Substitutions in a minibinder against a DUF4825 domain-containing protein

The target is a DUF4825 domain-containing protein from Solibacillus.

Target sequence: MKQSIKIILSIAIVLGIYYIWNQYEMYKISKELNEVSFVDSRDLTKVTVAKYPANDSSVSYNMDEVKELYRLLETMPTESVRKGKETTSNYQIKFSDKALMKSITYTIYDNDIVKREQDATAVMTSGYLKLKEPFDRTLLEEWIKKYE

Starting minibinder: FLLLYLAYENLEEMRKRIQVYKDNMHQMNPKSREFFLRIDREFQRQERIHREVTKAAIEAAHAAN

Here is the predicted structure of the unmutated complex.
């Protein structure tokens, strides 16, 4: 094999390994960014649970209920994904602070995709999560019916 | 060089995303800000590595002439 062909092949192999490593590093950074919060969970005092397209909803100002539901959603076993399919049938759970200036919204779609959105002064961010385990949507149905 | 371009595009996409977070650092609580700054440093390290890989690939190509 000619010496120049060996050199070019070697460069291609190294660049291929670099590209795979670059993809892995960007995935790691993306996952960590999804964990950054613009909203302090301790400030959340209100939750709205809504079902679409039926447009049924309920609201709670009970701090224990707000924190318990937030803890449940925050601790769901998930992995970050770049983009997920949004279904028309979904549940939307919005947590708001006392001043109604900041919010965190979880949208649980009719598949294994969850969208997490943060809305704070002058910034809105969102990311998609894929559920590793089925989420029990009957809890959300009970929530909505409880406060109808 | 196609692989270098694809890696460059990955870095540019991430840089834009990180810039949105950086522009809004004042809204992060202290622990989130510290965590984000570590992420930003790691990303800057990845940008430096890409520049070094690009430089090495160019030098290797010149040596093949």
């Amino acid at each position: 094999m000619k010496q120049s062909i060996k050199i070019i092949l070697s460069i291609a192999i190294v660049l291929g390994i670099y590209y795979i490593w670059n993809q892995y590093e960007m995935y790691k950074i993306s996952k960590e960014l999804n964990e950054v919060s613009f909203v302090d969970s301790r400030d959340l005092t209100k939750v709205t649970v809504a079902k679409y397209p039926a447009n049924d909803s309920s609201v709670s100002y009970n701090m224990d209920e707000v924190k318990e539901l937030y803890r449940l959603l925050e601790t769901m076993p998930t992995e970050s994904v770049r983009k997920g399919k949004e279904t028309t049938s979904n549940y939307q759970i919005k947590f708001s602070d006392k001043a109604l200036m900041k919010s965190i919204t979880y949208t649980i779609y009719d598949n294994d995709i969850v969208k997490r959105e943060q809305d704070a002064t002058a910034v809105m961010t969102s990311g998609y999560l894929k559920l590793k385990e089925p989420f029990d949507r009957t809890l959300l149905e009970e929530w909505i019916k409880k406060y109808e | 060089f196609l692989l270098l371009y694809l890696a460059y595009e990955n870095l540019e996409e991430m840089r834009k995303r990180i810039q949105v977070y950086k522009d809004n650092m004042h809204q992060m609580n202290p622990k989130s800000r510290e965590f984000f700054l570590r992420i930003d440093r790691e990303f800057q390290r990845q940008e430096r590595i890409h520049r070094e890989v690009t430089k090495a690939a160019i030098e290797a190509a010149h040596a093949a002439n």

All structures and binding effects described here come from computation, not from measurement.

Trial 1. I39A is expected to leave binding about as it is. In the binder's second helix, I39 lies against target E32 and L33, while the smaller alanine reaches only L33. Binder R38 gains a salt bridge to target E32, but binder I18 and Y21 lose contacts with target L33. Either these changes balance or the bulk of the isoleucine matters little. The starting design remains the incumbent, the best so far and the basis for the next trial.

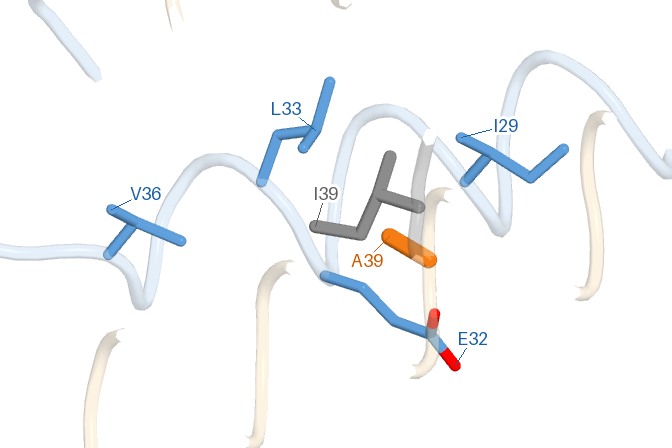
I39A beside target I29, E32, L33 and V36, with the old side chain in gray, the new one in orange and target residues in blue. These views use one predicted model apiece and draw its polar contacts as dashes; the text counts only contacts that most of the models share.

Trial 2. For the R17M variant, the predicted strength of binding persists. R17, in the binder's first helix, hydrogen bonds to target S30 and N34 and rests against S30 and L33. Methionine keeps only the contact with L33. Exposed hydrogen bonds compete with water and often add little net stability, which may be why a long, neutral side chain can stand in. The incumbent keeps R17.

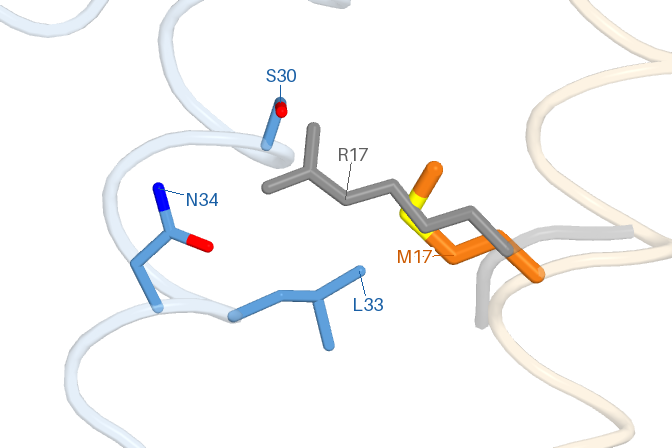
R17M with target S30, L33 and N34.

Trial 3. Variant L11I, set against the target, shows no real change in predicted affinity. L11 in the first helix packs against target M26. Isoleucine, which branches closer to the backbone, only grazes target Y18, N22 and M26. The exact fit here appears to count for little, and the substitution is not kept.

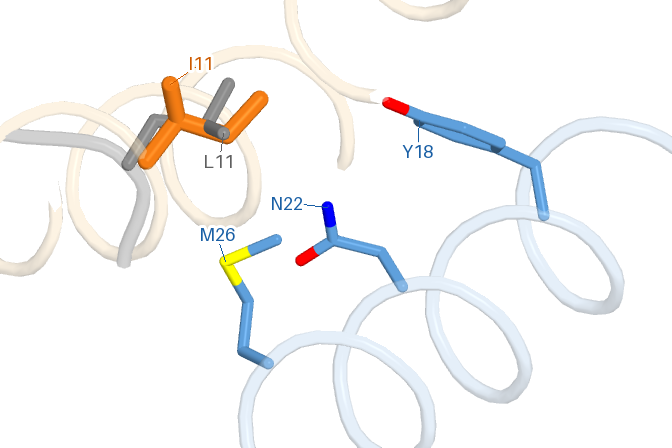
L11I with target Y18, N22 and M26.

Trial 4. Q46F is expected to make little difference to binding. Q46 in the second helix meets target W21, E25 and M26, and the phenylalanine ring extends that patch to Y18 and N22. Nearby, binder E42 gains a salt bridge to target K28, but also approaches the like-charged target E32 and leaves target I29. The wider footprint brings no net benefit, so Q46 stays.

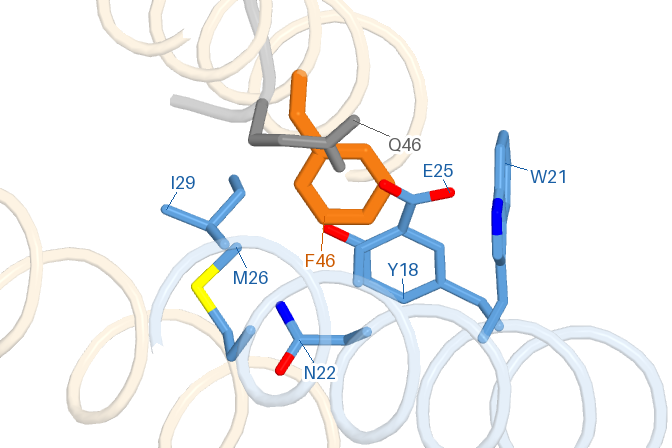
Q46F with target Y18, W21, N22, E25, M26 and I29.

Trial 5. For the N29I/Q46Y variant, modelled binding holds about level. N29, in the loop between the binder's helices, only brushes target S37 and D40. Isoleucine settles against both and forms a backbone-to-backbone hydrogen bond with S37. Y46 covers the same patch as phenylalanine did and adds hydrogen bonds to target N22. Elsewhere, binder A7 loses target Y18 and binder N24 loses target F38. New contacts alone are evidently no guarantee of progress, and neither substitution is carried forward.

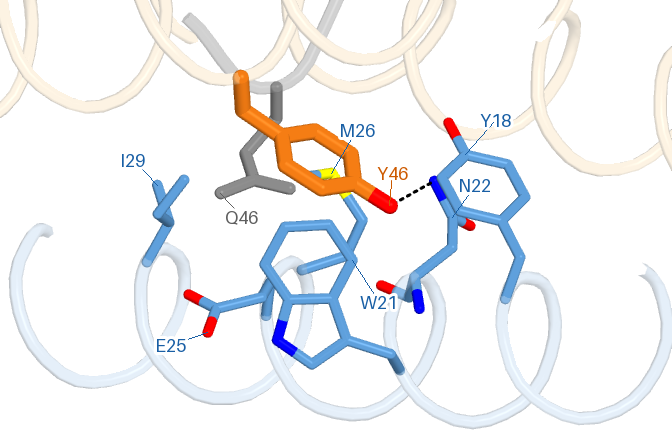
Q46Y with target Y18, W21, N22, E25, M26 and I29.

Trial 6. Variant L4V/F35Y comes out with much the same predicted affinity. Near the binder's N terminus, valine touches target L15 just as leucine does. In the second helix, F35 lies on target E32 and V36, whereas tyrosine keeps E32, gives up V36 and hydrogen bonds to target E35. This may be an even trade of a nonpolar contact for a polar one, though the two substitutions cannot be judged separately. The incumbent stands.

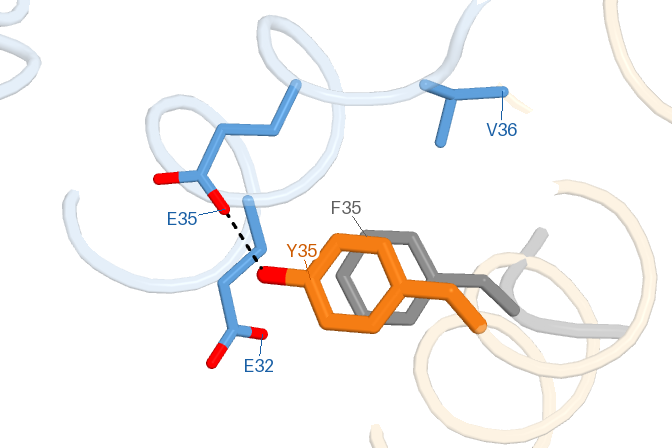
F35Y with target E32, E35 and V36.

Trial 7. L3H is expected to improve binding. L3, at the start of the first helix, packs against target L15 and Y19, yet the more polar histidine finds no consistent partner. Binder L4, L6 and A7 also lose contacts, while binder Y8 gains target Y27 and binder A57 gains target L15. The pattern suggests that the binder sits a little differently, but the contacts do not explain the improvement. The L3H variant becomes the incumbent.

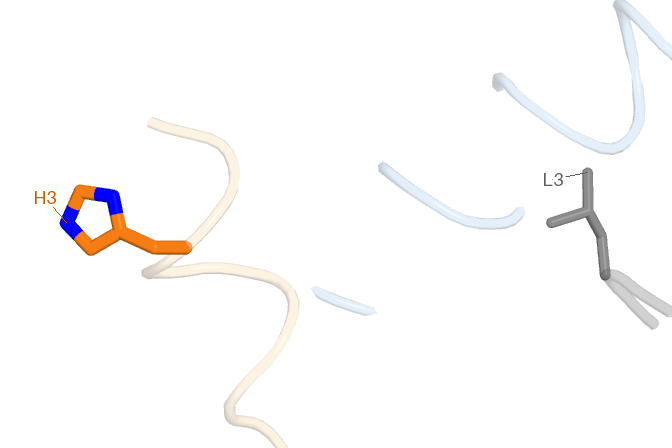
L3H, with the old binder laid onto the new pose and no target residue close enough to be drawn.

Trial 8. For the N10Y/N29L variant, the predicted strength of binding grows. In the incumbent, N10 in the first helix has no stable target contact, and tyrosine there spans target Q23, M26 and R82. In the loop, N29 merely skims target D40, while leucine packs against S37, F38 and D40 and makes the backbone hydrogen bond to S37. Binder H3 now reaches target Y19, and binder L4 meets L15 and Y18. Both substitutions replace a small polar side chain with one that can bury more surface, a plausible source of the gain, although this trial cannot divide the credit. Both join H3 in the new incumbent.

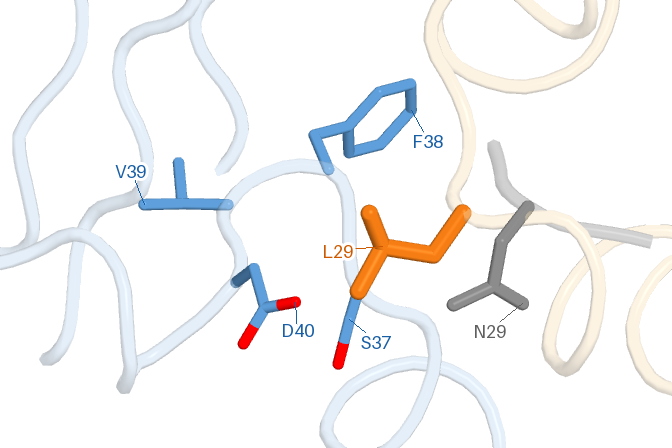
N29L with target S37, F38, V39 and D40.

Trial 9. Variant L29H shows a loss in predicted affinity. Histidine preserves the loop's backbone hydrogen bond to target S37 and its packing on S37 and D40, but it no longer touches F38. Binder Q27 loses target F38 too. A nonpolar side chain against that aromatic ring seems to matter, and the backbone bond does not appear to be enough. L29 is retained.

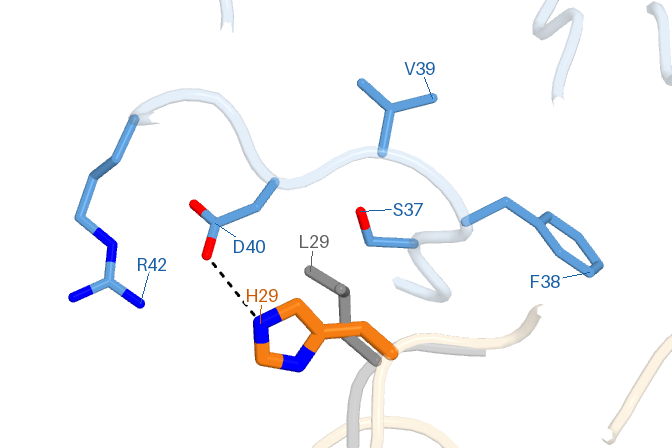
L29H with target S37, F38, V39, D40 and R42.

Trial 10. L29I is expected to weaken binding. Like histidine, isoleucine keeps target S37 and D40, along with the backbone hydrogen bond, and misses F38. Farther away, binder Y10 gains a hydrogen bond to target R82 but leaves M26. Isoleucine matches leucine in size and is just as hydrophobic, so shape is the likely difference: leucine branches farther from the backbone, which may let it reach the ring. The incumbent is unchanged.

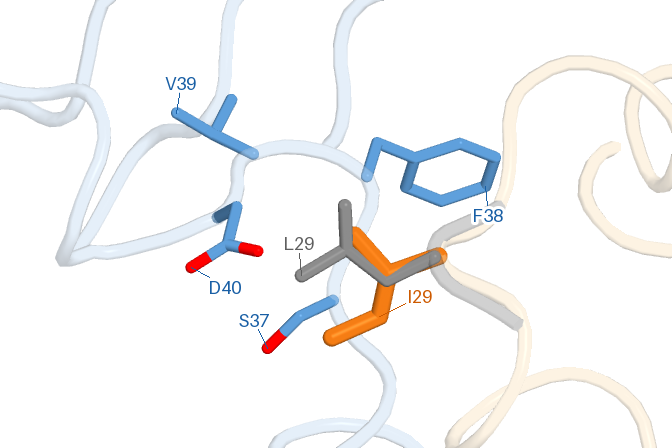
L29I with target S37, F38, V39 and D40.

Trial 11. For the Y10T variant, the computed strength of binding shrinks. Threonine still touches target M26 and R82, and it hydrogen bonds to Q23, where tyrosine packs. The partners are the same, so the loss probably reflects how much of them is covered. A broad ring can lie along methionine and arginine side chains in a way that threonine cannot. Y10 stays.

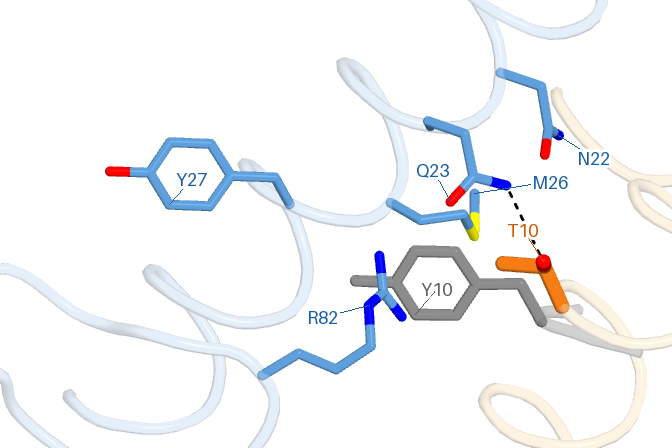
Y10T with target N22, Q23, M26, Y27 and R82.

Trial 12. Variant L11M/Q27A gives no appreciable change in predicted affinity. Methionine takes over the contact of L11 with target M26. At the end of the first helix, alanine still touches target F38, as Q27 does. With the same partners retained at both sites, the glutamine's amide seems dispensable and position 11 again looks tolerant. Neither substitution is adopted.

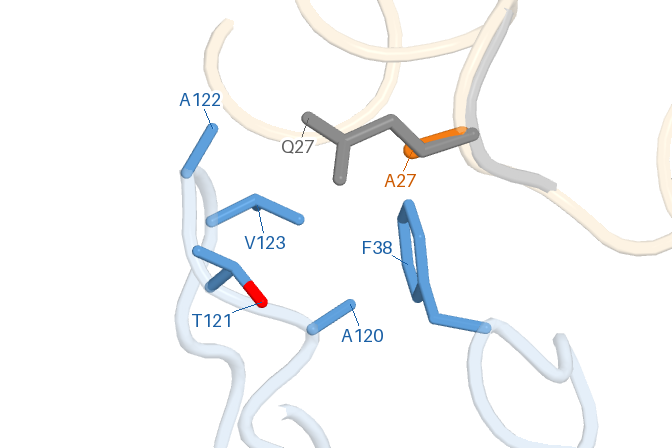
Q27A with target F38, A120, T121, A122 and V123.

Trial 13. R17E is expected to reduce binding. Glutamate stays against target L33 but lacks the arginine's hydrogen bonds to S30 and N34, and binder L29 slips off target F38. Methionine gave up the same hydrogen bonds without penalty, albeit in the starting design, so their loss is unlikely to be the whole cause. A negative charge may be poorly suited to this spot beside the nonpolar L33. The incumbent keeps R17.

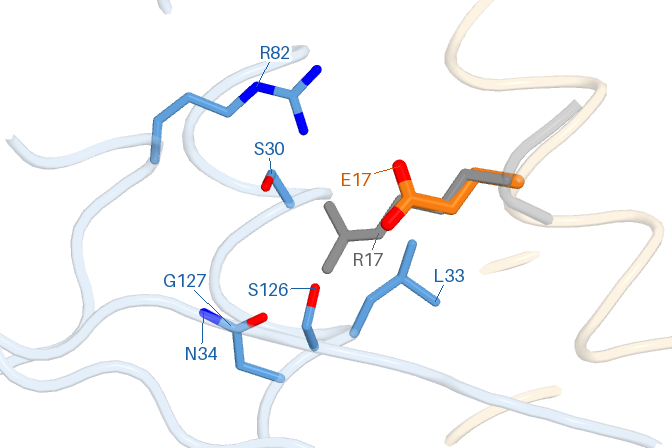
R17E with target S30, L33, N34, R82, S126 and G127.

Trial 14. For the Q27L/H50V variant, predicted binding stays about the same. Leucine at 27 keeps target F38 and adds V123. In the second helix, H50 both packs against and hydrogen bonds to target Y18, while valine makes only glancing contact with Y18 and N22. Binder L4 also loses target Y18. A gain at one site could be masking a loss at the other, or both could be neutral. The pair is not carried forward.

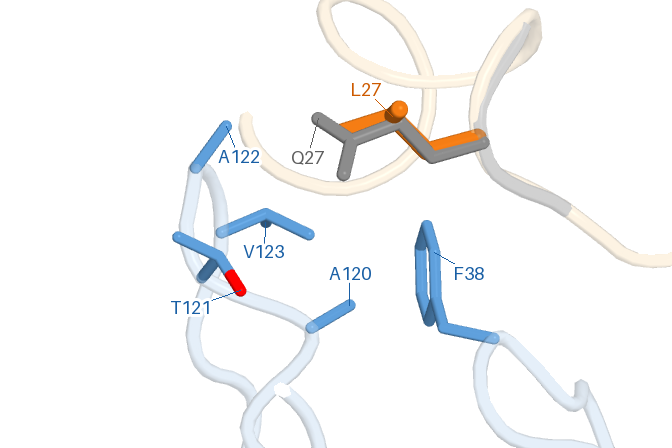
Q27L with target F38, A120, T121, A122 and V123.

Trial 15. Variant I39V is modelled with essentially unchanged affinity. The shorter valine keeps target E32 and loses L33, the reverse of what alanine did. Since either contact can go without evident cost, position 39 probably contributes little through its size. I39 remains.

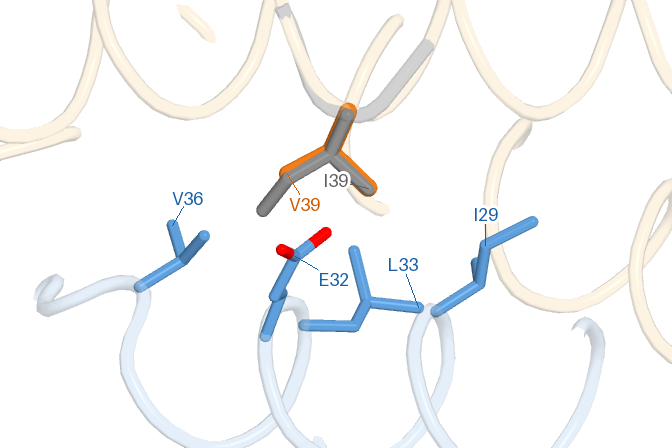
I39V with target I29, E32, L33 and V36.

Trial 16. L29P is expected to weaken binding. Proline touches target V39 and D40, but loses the packing on S37 and F38 and the backbone hydrogen bond to S37. It has no amide hydrogen to donate, and its ring constrains the loop. Binder Y10 and E13 also part from target R82. Loss of the leucine's contact with F38 is common to all three replacements, and proline probably adds a backbone penalty. The incumbent keeps L29.

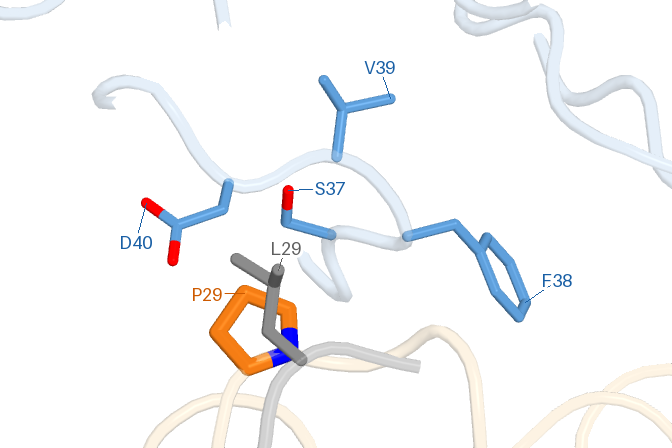
L29P with target S37, F38, V39 and D40.

Trial 17. For the Q27L variant, the predicted strength of binding grows. Where glutamine meets only target F38, leucine lies against both F38 and V123, with no other contact changing. A branched hydrocarbon suits these nonpolar partners, and alanine's failure to reach V123 fits that reading. Because Q27L helps on its own, H50V probably cancelled its benefit in trial 14, perhaps by loosening the hold on target Y18. This variant becomes the incumbent.

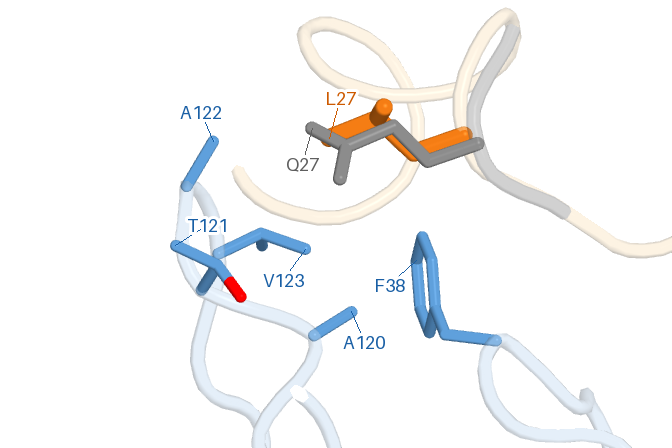
Q27L with target F38, A120, T121, A122 and V123.

The best design overall is L3H/N10Y/Q27L/N29L. It is predicted to bind far better than the starting design, with a confidently modelled interface.

Final minibinder: FLHLYLAYEYLEEMRKRIQVYKDNMHLMLPKSREFFLRIDREFQRQERIHREVTKAAIEAAHAAN

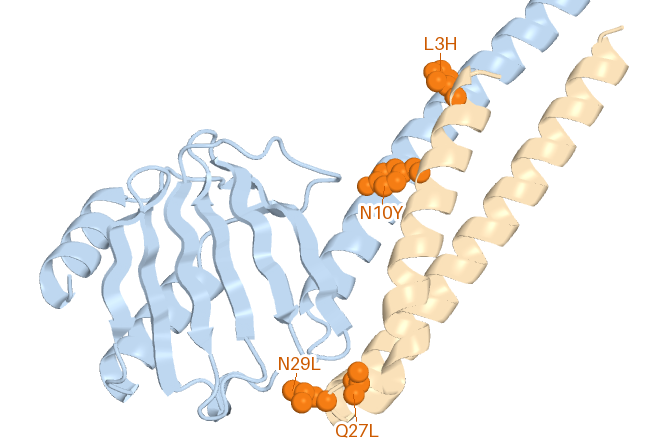
The final complex, with the target in pale blue, the binder in pale orange and the side chains that differ from the start as orange spheres.

The predictions favor a binder that lays both helices along the target's long N-terminal helix and closes around F38 in the loop beyond it. Binder M14, I18, Y21, F36 and F43 provide a largely nonpolar surface for target M26, I29, L33 and V36, though these positions were never varied. The clearest preferences are leucine at binder 27, bridging target F38 and V123, and leucine at 29, reaching F38 while its backbone bonds to S37. They also favor tyrosine at binder 10 across target Q23, M26 and R82, histidine at 3 for reasons that remain unclear, and probably histidine at 50 against target Y18.

The substitutions to avoid, on these predictions, are histidine, isoleucine or proline at binder 29, threonine at 10 and glutamate at 17, where arginine or methionine appears acceptable. Binder positions 11, 39 and 46 tolerate the changes tried, with no predicted gain from smaller side chains at 39 or aromatic ones at 46.